# Shaping a minibinder for Propionivibrio lysozyme

The target is lysozyme from Propionivibrio, possibly a single domain of it: MLLARDLEPLEIYLSAVFPDLTQNEFDALASFCFNVGLRAFETSTMFRMLKAGDKTGAANEFGRWIHGGGKELPGLVRRRADERDLFLGR

The starting binder has 64 residues: MISYEEILELAYRLFEVANSKEIKRAVSYLERKAKKSSGSEKEEYLKMAKIFKELLKEKKEEEQ

Computed backbone of the complex, before any changes:
């Protein structure tokens, strides 16, 4: 769970790179980037789709980020589903 | 408040992946936060904005 202070670097970054995010889209991406790190995000298919304006495609990419230590983690599966739902406004 | 190390990491990431227009938006964000802040918090936002303004200058030179 993110605290307001932890979101500030991501707020600066995401508003600079993606100026047209809704609050829900921003919150979902901030949660994602905080968890996986900006370097991983920047090389992702999600990032490329967002840069191209394909938000629907980007939303579908959340579910791919579910592994830790080489195995699928149920906590990440839930977290990514929650982030996707938030991104989509659901 | 955001730490100096976090500011530098953010500057480093933006320089790697953002163009000058995007970096300018980061400067604008920081200036808006400074305007709504006071005391040491305002000073920290202005310090970050100054760092990102230098980054913007470097990026614009690179884009030429």
């Amino acid at each position: 769970m993110l605290l307001a202070r932890d979101l500030e670097p991501l707020e600066i970054y995401l508003s600079a790179v993606f100026p047209d995010l809704t609050q829900n889209e921003f919150d979902a991406l901030a949660s994602f980037c905080f968890n996986v790190g900006l370097r991983a995000f920047e090389t992702s298919t999600m990032f490329r789709m967002l840069k191209a304006g394909d938000k629907t495609g980007a939303a579908n990419e959340f579910g791919r980020w579910i592994h830790g230590g080489g195995k699928e983690l149920p906590g990440l599966v839930r977290r990514r589903a929650d982030e996707r739902d938030l991104f989509l406004g659901r | 408040m955001i730490s100096y190390e976090e500011i530098l990491e953010l500057a480093y990431r933006l320089f790697e992946v953002a163009n000058s227009k995007e970096i300018k938006r980061a400067v604008s964000y920081l200036e808006r936060k400074a305007k709504k802040s006071s005391g040491s918090e305002k000073e920290e936002y202005l310090k970050m904005a100054k760092i990102f303004k230098e980054l913007l200058k470097e990026k614009k030179e690179e884009e030429q």

The site is mostly helical. Target Pro9, Ile12, Tyr13, Ala16, Val17 and Leu38 offer a largely nonpolar surface, accompanied by charged Glu8, Glu11, Arg39, Glu42 and Lys51. All structures here are computed, so every effect on binding is a prediction rather than a measurement.

Each step edits the binder and is compared with the template, the best design so far.

## Binder helices 1 and 2

Q: What happens with Glu6 to Asp and Ala26 to Gly? Glu6 grazes target Pro9, and Ala26 grazes target Ile12 and Ala16.

A: Predicted binding is greatly reduced, and the starting design remains the template. No reliable pose emerges. Both replacements favor helices less, which may destabilize the binder.

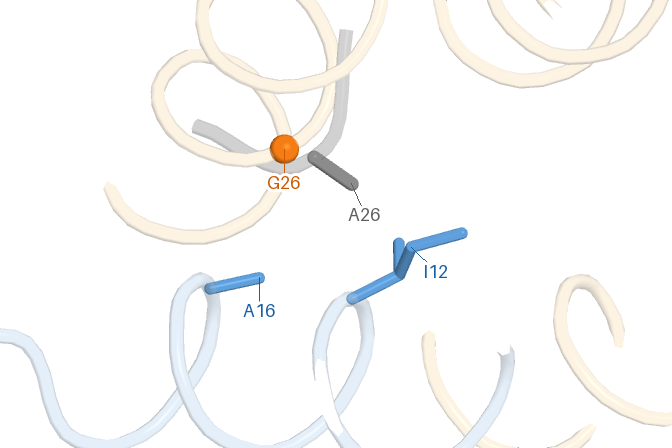
Ala26 to Gly near target Ile12 and Ala16, with the old side chain gray, the new orange and target residues blue. Dashes in these pictures mark polar contacts in a single prediction; some don't hold up in repeat predictions, and the text doesn't count them.

Q: What about Arg13 to His, Arg25 to Asn and Met48 to Arg? Arg13 meets target Tyr13, Leu38 and Arg39 and salt-bridges Glu42. Arg25 touches target Ala16 and Pro19, hydrogen-bonding to the Ala16 backbone. Met48 has no steady contact.

A: This is expected to be a much stronger binder, and all three edits enter the template. His13 touches target Tyr13 and hydrogen-bonds to Glu42, Asn25 keeps its predecessor's contacts, and Arg48 stays unengaged. Relieving repulsion from target Arg39 plausibly helps, though no edit is isolated.

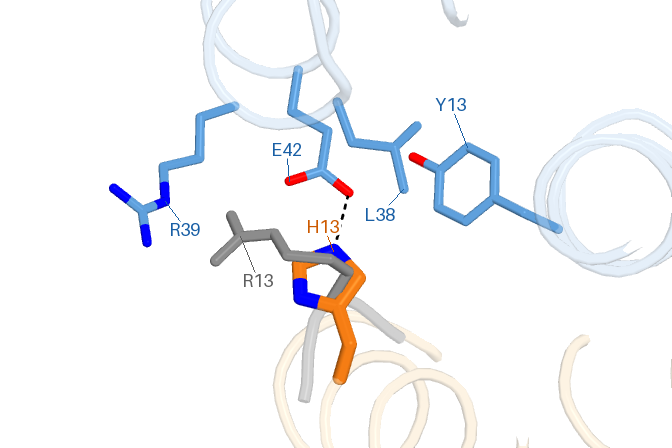
Arg13 to His among target Tyr13, Leu38, Arg39 and Glu42.

## The binder's N-terminal loop and the Lys51 salt bridge

Q: How do Ile2 to Met and Ile51 to Ser fare? Loop residue Ile2 rests on target Glu8 and Pro9, its backbone hydrogen-bonding to Glu8. Ile51, in helix 3, makes no lasting target contact.

A: Predicted binding is sharply reduced. The pose shifts, placing Met2 against target Phe34 and Gly37, and binder Leu10 loses target Ile12. Serine may disturb the binder's own packing, but either edit could be responsible.

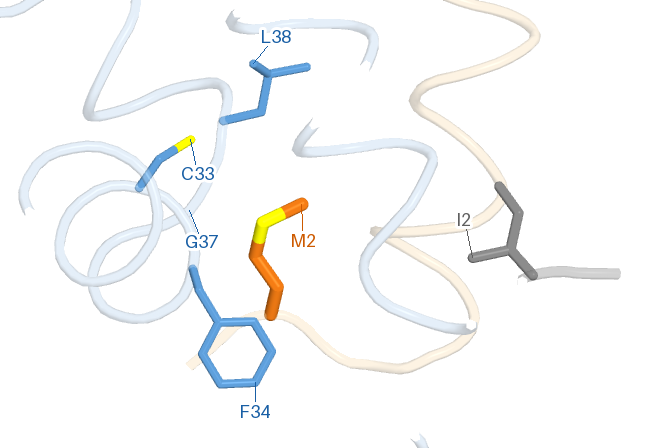
Ile2 to Met near target Phe34 and Gly37, with the old binder overlaid on the new pose.

Q: What follows from Glu22 to Phe and Glu41 to Gln? Glu22, in helix 2, touches target Ala16 and Val17 and salt-bridges Lys51. Glu41 has no steady target partner.

A: A much weaker binder is expected, with no dependable pose. Phenylalanine cannot form the salt bridge, a likely cost.

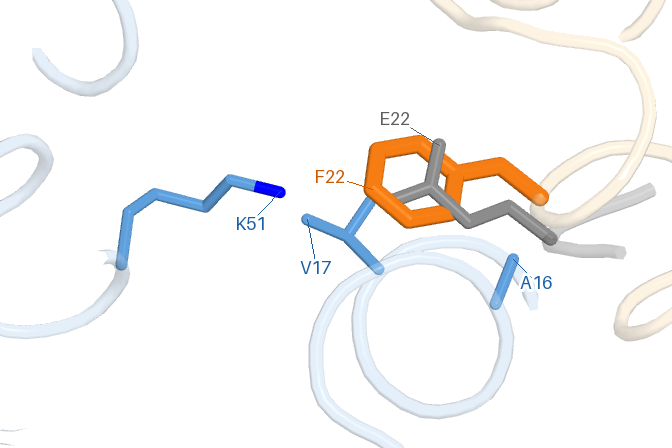
Glu22 to Phe beside target Ala16, Val17 and Lys51.

Q: And Met1 to Arg with Glu22 to Trp? Met1 brushes target Arg5 and Glu8, while Glu22 pairs with target Lys51.

A: Predicted binding is again greatly reduced, and the placement is uncertain. Losing the Glu22 carboxylate is a suspect shared with the previous step.

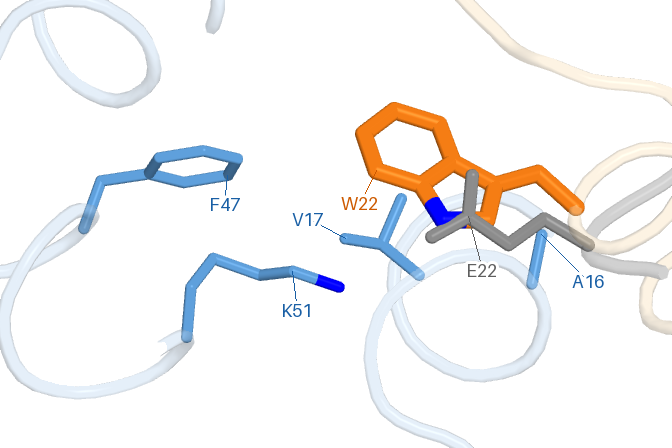
Glu22 to Trp near target Ala16, Val17, Phe47 and Lys51.

Q: What do Ile2 to His and His13 to Arg do? Ile2 lies on target Glu8 and Pro9, and His13 on target Tyr13 and Glu42.

A: The result is expected to be a far weaker binder. His2 hydrogen-bonds to target Arg5 and Asp6 instead. Arg13 salt-bridges target Glu42 but again approaches Arg39, so repulsion may offset that attraction.

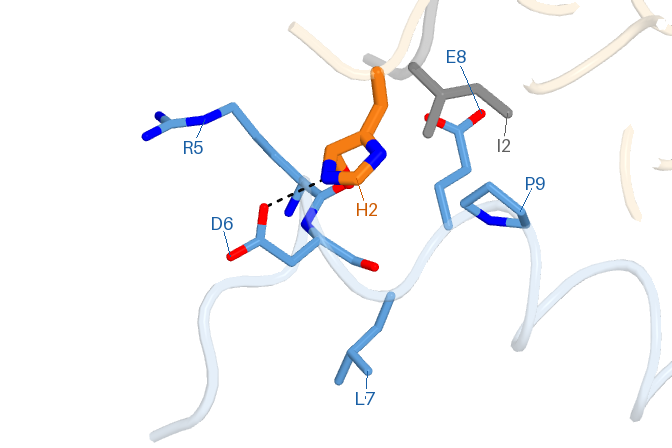
Ile2 to His along target Arg5 through Pro9.

Q: How about Ile2 to Met with Tyr29 to Ile? Ile2 contacts target Glu8 and Pro9, and Tyr29, in helix 2, covers target Glu11, Ile12 and Ser15.

A: Predicted binding is improved, and both edits join the template. Met2 keeps the loop's contacts and adds target Ile12, while Ile29 settles on target Ser15 and Ala16. Better nonpolar packing may explain the gain. Since Met2 is tolerated here, Ser51 becomes the likelier cause of the earlier loss.

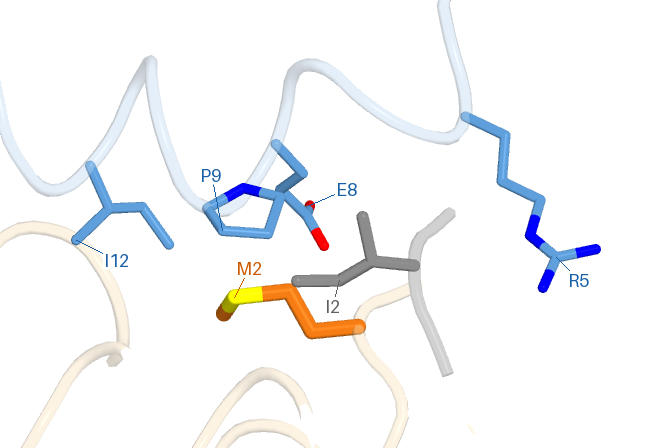
Ile2 to Met near target Arg5, Glu8, Pro9 and Ile12.

## Around target Ile12, Tyr13 and Ala16

Q: What comes of His13 to Phe and Lys33 to Gln? His13 touches target Tyr13 and Leu38 and hydrogen-bonds to Glu42. Lys33, in helix 2, touches target Ile12 and salt-bridges Glu8 and Glu11.

A: Predicted binding is much reduced, without a credible pose. Removing a hydrogen bond and the salt bridges together probably leaves the target's glutamates poorly matched.

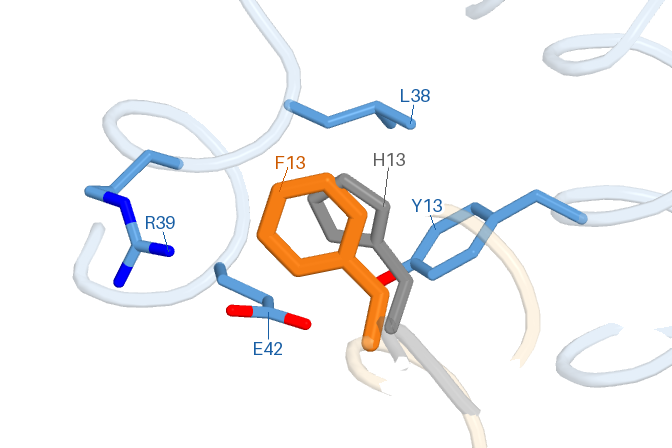
His13 to Phe among target Tyr13, Leu38, Arg39 and Glu42.

Q: What about Leu10 to Ile and Ile29 to Glu? Leu10, in helix 1, sits on target Ile12 and Tyr13, and Ile29 on target Ser15 and Ala16.

A: This is expected to be a much weaker binder. Ile10 trades target Ile12 for Pro9, and Glu29 touches target Ile12 but lies near Glu11. Altered packing and repulsion between the acids may both contribute.

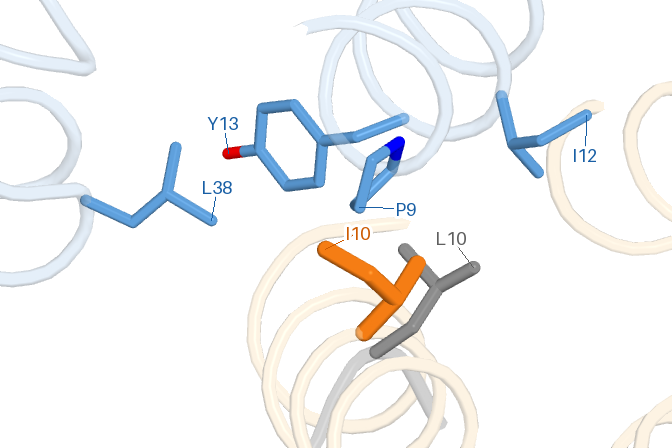
Leu10 to Ile near target Pro9, Ile12, Tyr13 and Leu38.

Q: How do Leu10 to Met and Ala26 to Gln compare with the template? Leu10 meets target Ile12 and Tyr13, while Ala26 only skims target Ile12 and Ala16.

A: Predicted binding is heavily reduced, and no pose is trustworthy. Glutamine may crowd a small nonpolar space, and methionine may fit less snugly than leucine.

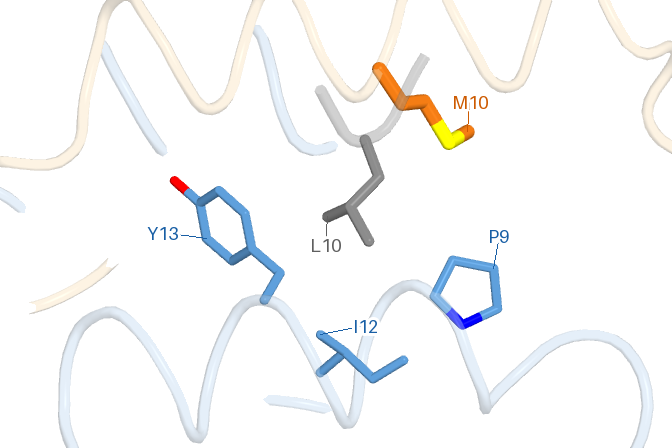
Leu10 to Met near target Pro9, Ile12 and Tyr13, with the variant overlaid on the template's pose.

Q: What happens with Met2 to Thr, Glu22 to Leu and Ala26 to Met? Met2 spans target Glu8, Pro9 and Ile12, Glu22 meets target Val17 and Lys51, and Ala26 grazes target Ile12 and Ala16.

A: A far weaker binder is expected, its position unresolved. Shorter reach at 2, a missing salt bridge and extra bulk at 26 are all possible causes.

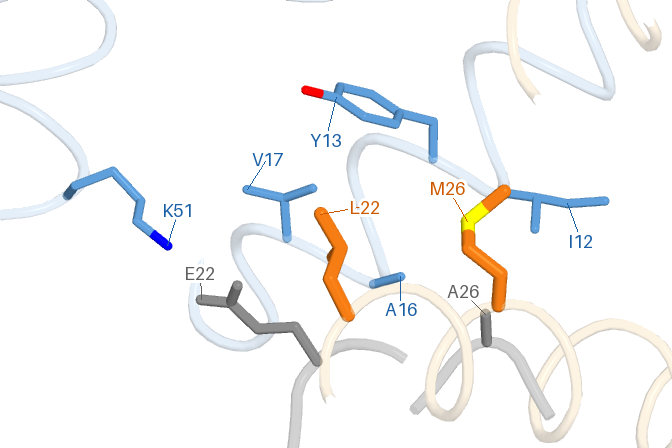
Glu22 to Leu and Ala26 to Met near target Ile12, Ala16, Val17 and Lys51.

Q: And Met2 to Phe with Leu14 to Val? Met2 lies along target Glu8, Pro9 and Ile12, and Leu14, in helix 1, leans on target Tyr13.

A: Predicted binding is greatly reduced, with no convincing pose. The rigid ring may fit poorly, or valine may fall short of target Tyr13.

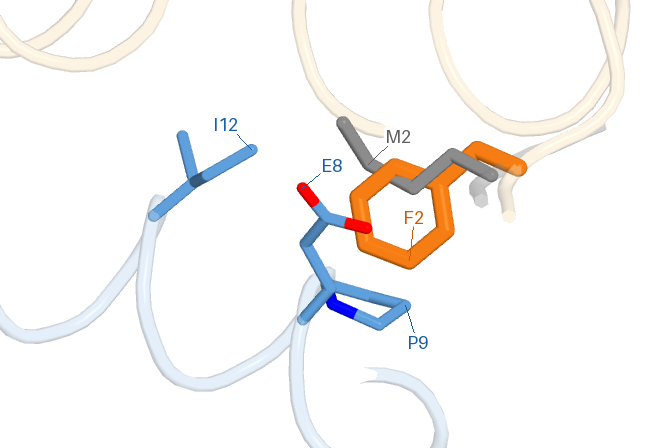
Met2 to Phe beside target Glu8, Pro9 and Ile12.

## Near target Glu8

Q: What do Met1 to Arg and Glu31 to Tyr bring? Met1 brushes target Glu8, and Glu31, in helix 2, has no steady target contact.

A: The variant is expected to be a much weaker binder. Arg1 skims target Arg5, Asp6 and Glu8, Tyr31 stays unengaged, and binder Leu30 loses target Ile12. These small changes do not explain the drop.

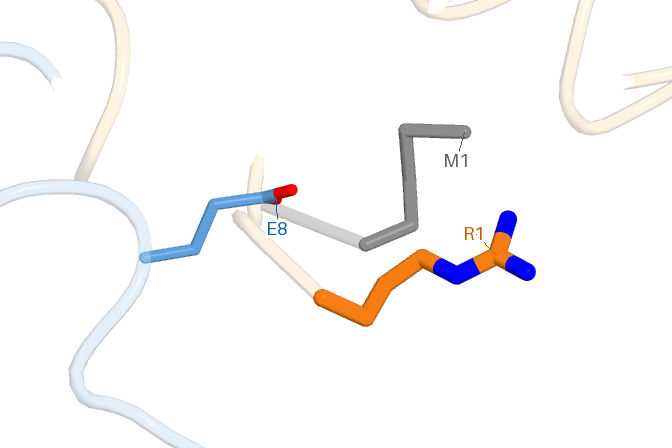
Met1 to Arg beside target Glu8.

Q: What about Met2 to Asp, Leu14 to Ala and Ile29 to Leu? Met2 touches target Glu8, Pro9 and Ile12, Leu14 touches target Tyr13, and Ile29 touches target Ser15 and Ala16.

A: Predicted binding is sharply reduced, leaving the pose in doubt. Aspartate may repel target Glu8, while alanine probably gives up packing against target Tyr13.

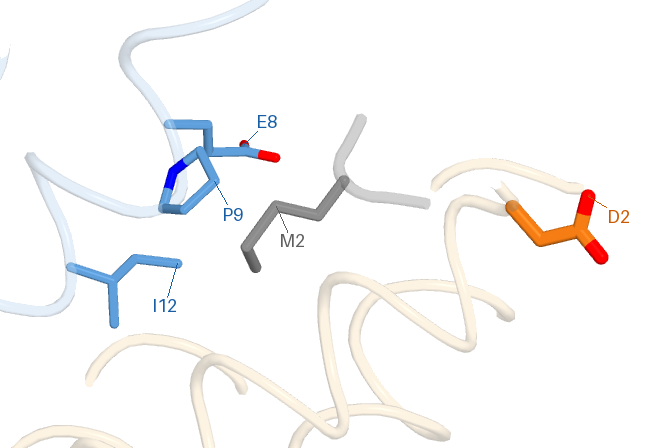
Met2 to Asp near target Glu8, Pro9 and Ile12, with the variant overlaid on the template's pose.

## From target Tyr13 to Glu42 and Lys51

Q: How do Leu10 to Lys, Tyr12 to Trp and Glu22 to Asp fare? Leu10 covers target Ile12 and Tyr13, binder Tyr12 lacks steady contact, and Glu22 reaches target Val17 and Lys51.

A: A much weaker binder is expected, and no clear pose forms. Lysine would put charge on a nonpolar patch, and aspartate may be too short for the salt bridge.

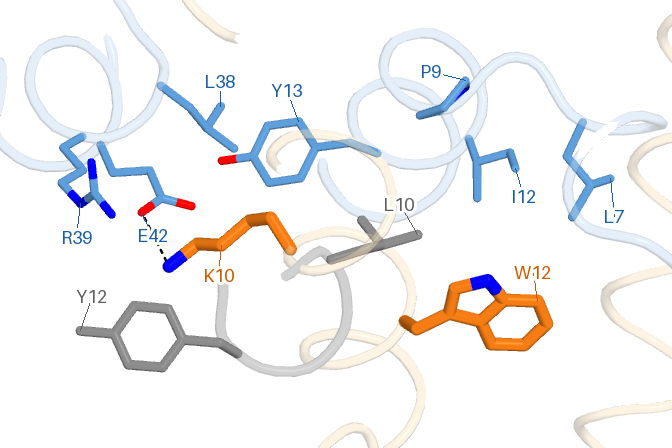
Leu10 to Lys and Tyr12 to Trp, with target Ile12, Tyr13, Leu38 and Arg39.

Q: What follows from His13 to Leu, Ala26 to Leu and Leu30 to Val? His13 meets target Tyr13, Leu38 and Glu42, Ala26 skims target Ile12 and Ala16, and Leu30 rests on target Ile12.

A: Predicted binding is greatly reduced, and the binder cannot be placed reliably. Leucine cannot supply histidine's hydrogen bond to target Glu42 and may be too large at 26.

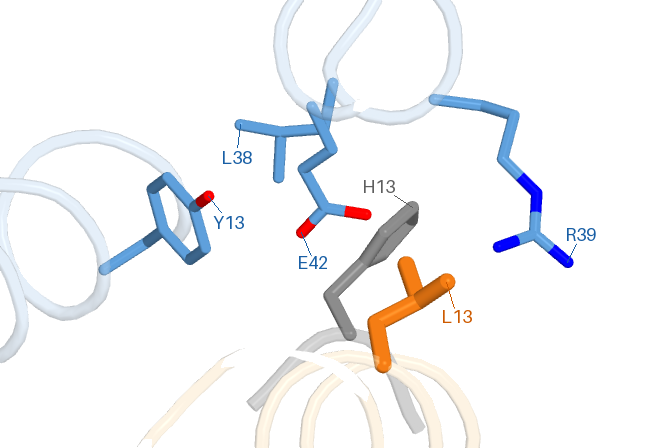
His13 to Leu among target Tyr13, Leu38, Arg39 and Glu42.

Q: And Leu10 to Phe with Glu22 to Arg? Leu10 lies against target Ile12 and Tyr13, and Glu22 against target Val17 and Lys51.

A: This is expected to be a far weaker binder, with no settled pose. Arginine probably repels target Lys51, and phenylalanine may overfill leucine's space.

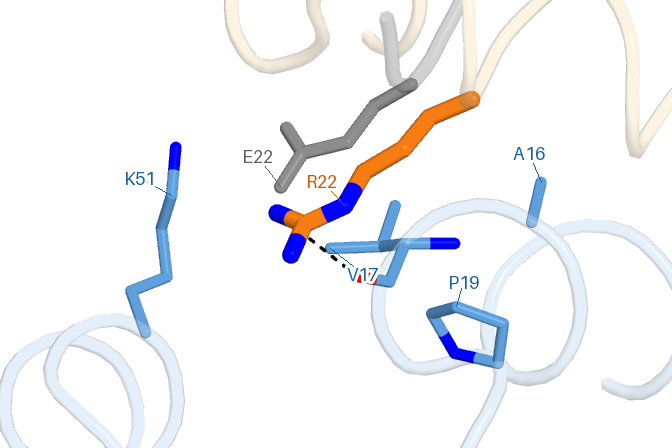
Glu22 to Arg near target Ala16, Val17, Pro19 and Lys51.

Q: What happens with Ile7 to Phe and Glu16 to Lys? Both sit in helix 1 without steady target contact.

A: Predicted binding is improved, and both edits are carried forward. Phe7 remains unengaged, and Lys16 just brushes target Glu42. Binder Glu22 regains target Ala16, while binder Met2 and Leu30 lose some packing. A better charge match near target Glu42 is plausible, but the contacts give no clear explanation.

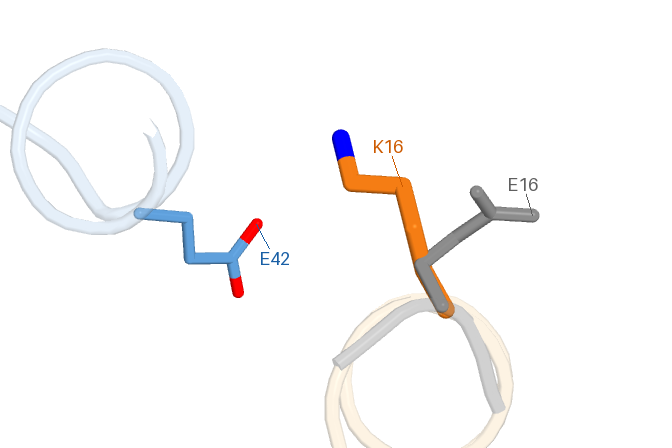
Glu16 to Lys near target Glu42.

## The whole interface

This template is the best design overall and is expected to be a much stronger binder than the start. It carries Ile2 to Met, Ile7 to Phe, Arg13 to His, Glu16 to Lys, Arg25 to Asn, Tyr29 to Ile and Met48 to Arg.

Its sequence is: MMSYEEFLELAYHLFKVANSKEIKNAVSILERKAKKSSGSEKEEYLKRAKIFKELLKEKKEEEQ

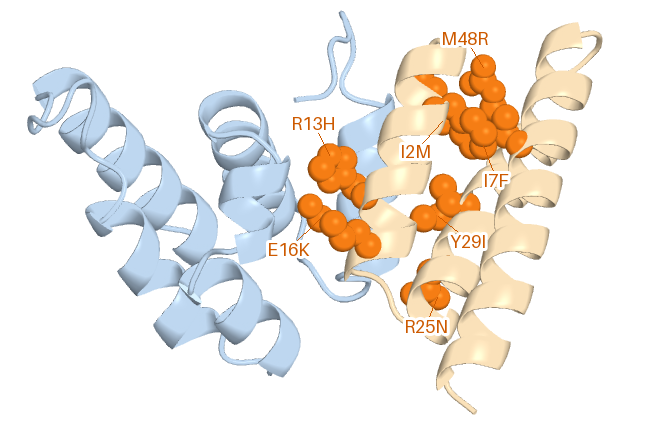
The final complex, with the target pale blue, the binder pale orange and side chains changed from the start as orange spheres.

The predictions favor aliphatic side chains over the target's nonpolar surface: binder Met2 on Pro9 and Ile12, binder Leu10 on Ile12 and Tyr13, binder Leu14 and Val17 on Tyr13, and binder Ile29 on Ile12, Ser15 and Ala16. Alanine appears to suit binder position 26.

Around that surface, they favor matched polar partners. Binder His13 hydrogen-bonds to target Glu42, and binder Asn25 to the target's Ala16 backbone. Binder Glu22 salt-bridges target Lys51, while binder Lys33 and Tyr45 engage target Glu8.

Because edits come in groups, individual preferences remain inferences. Within that limit, the predictions favor keeping binder Leu10, His13 and Glu22, and avoiding shorter side chains at 14, glycine or bulk at 26, and like charges beside target Glu8, Glu11, Arg39 or Lys51.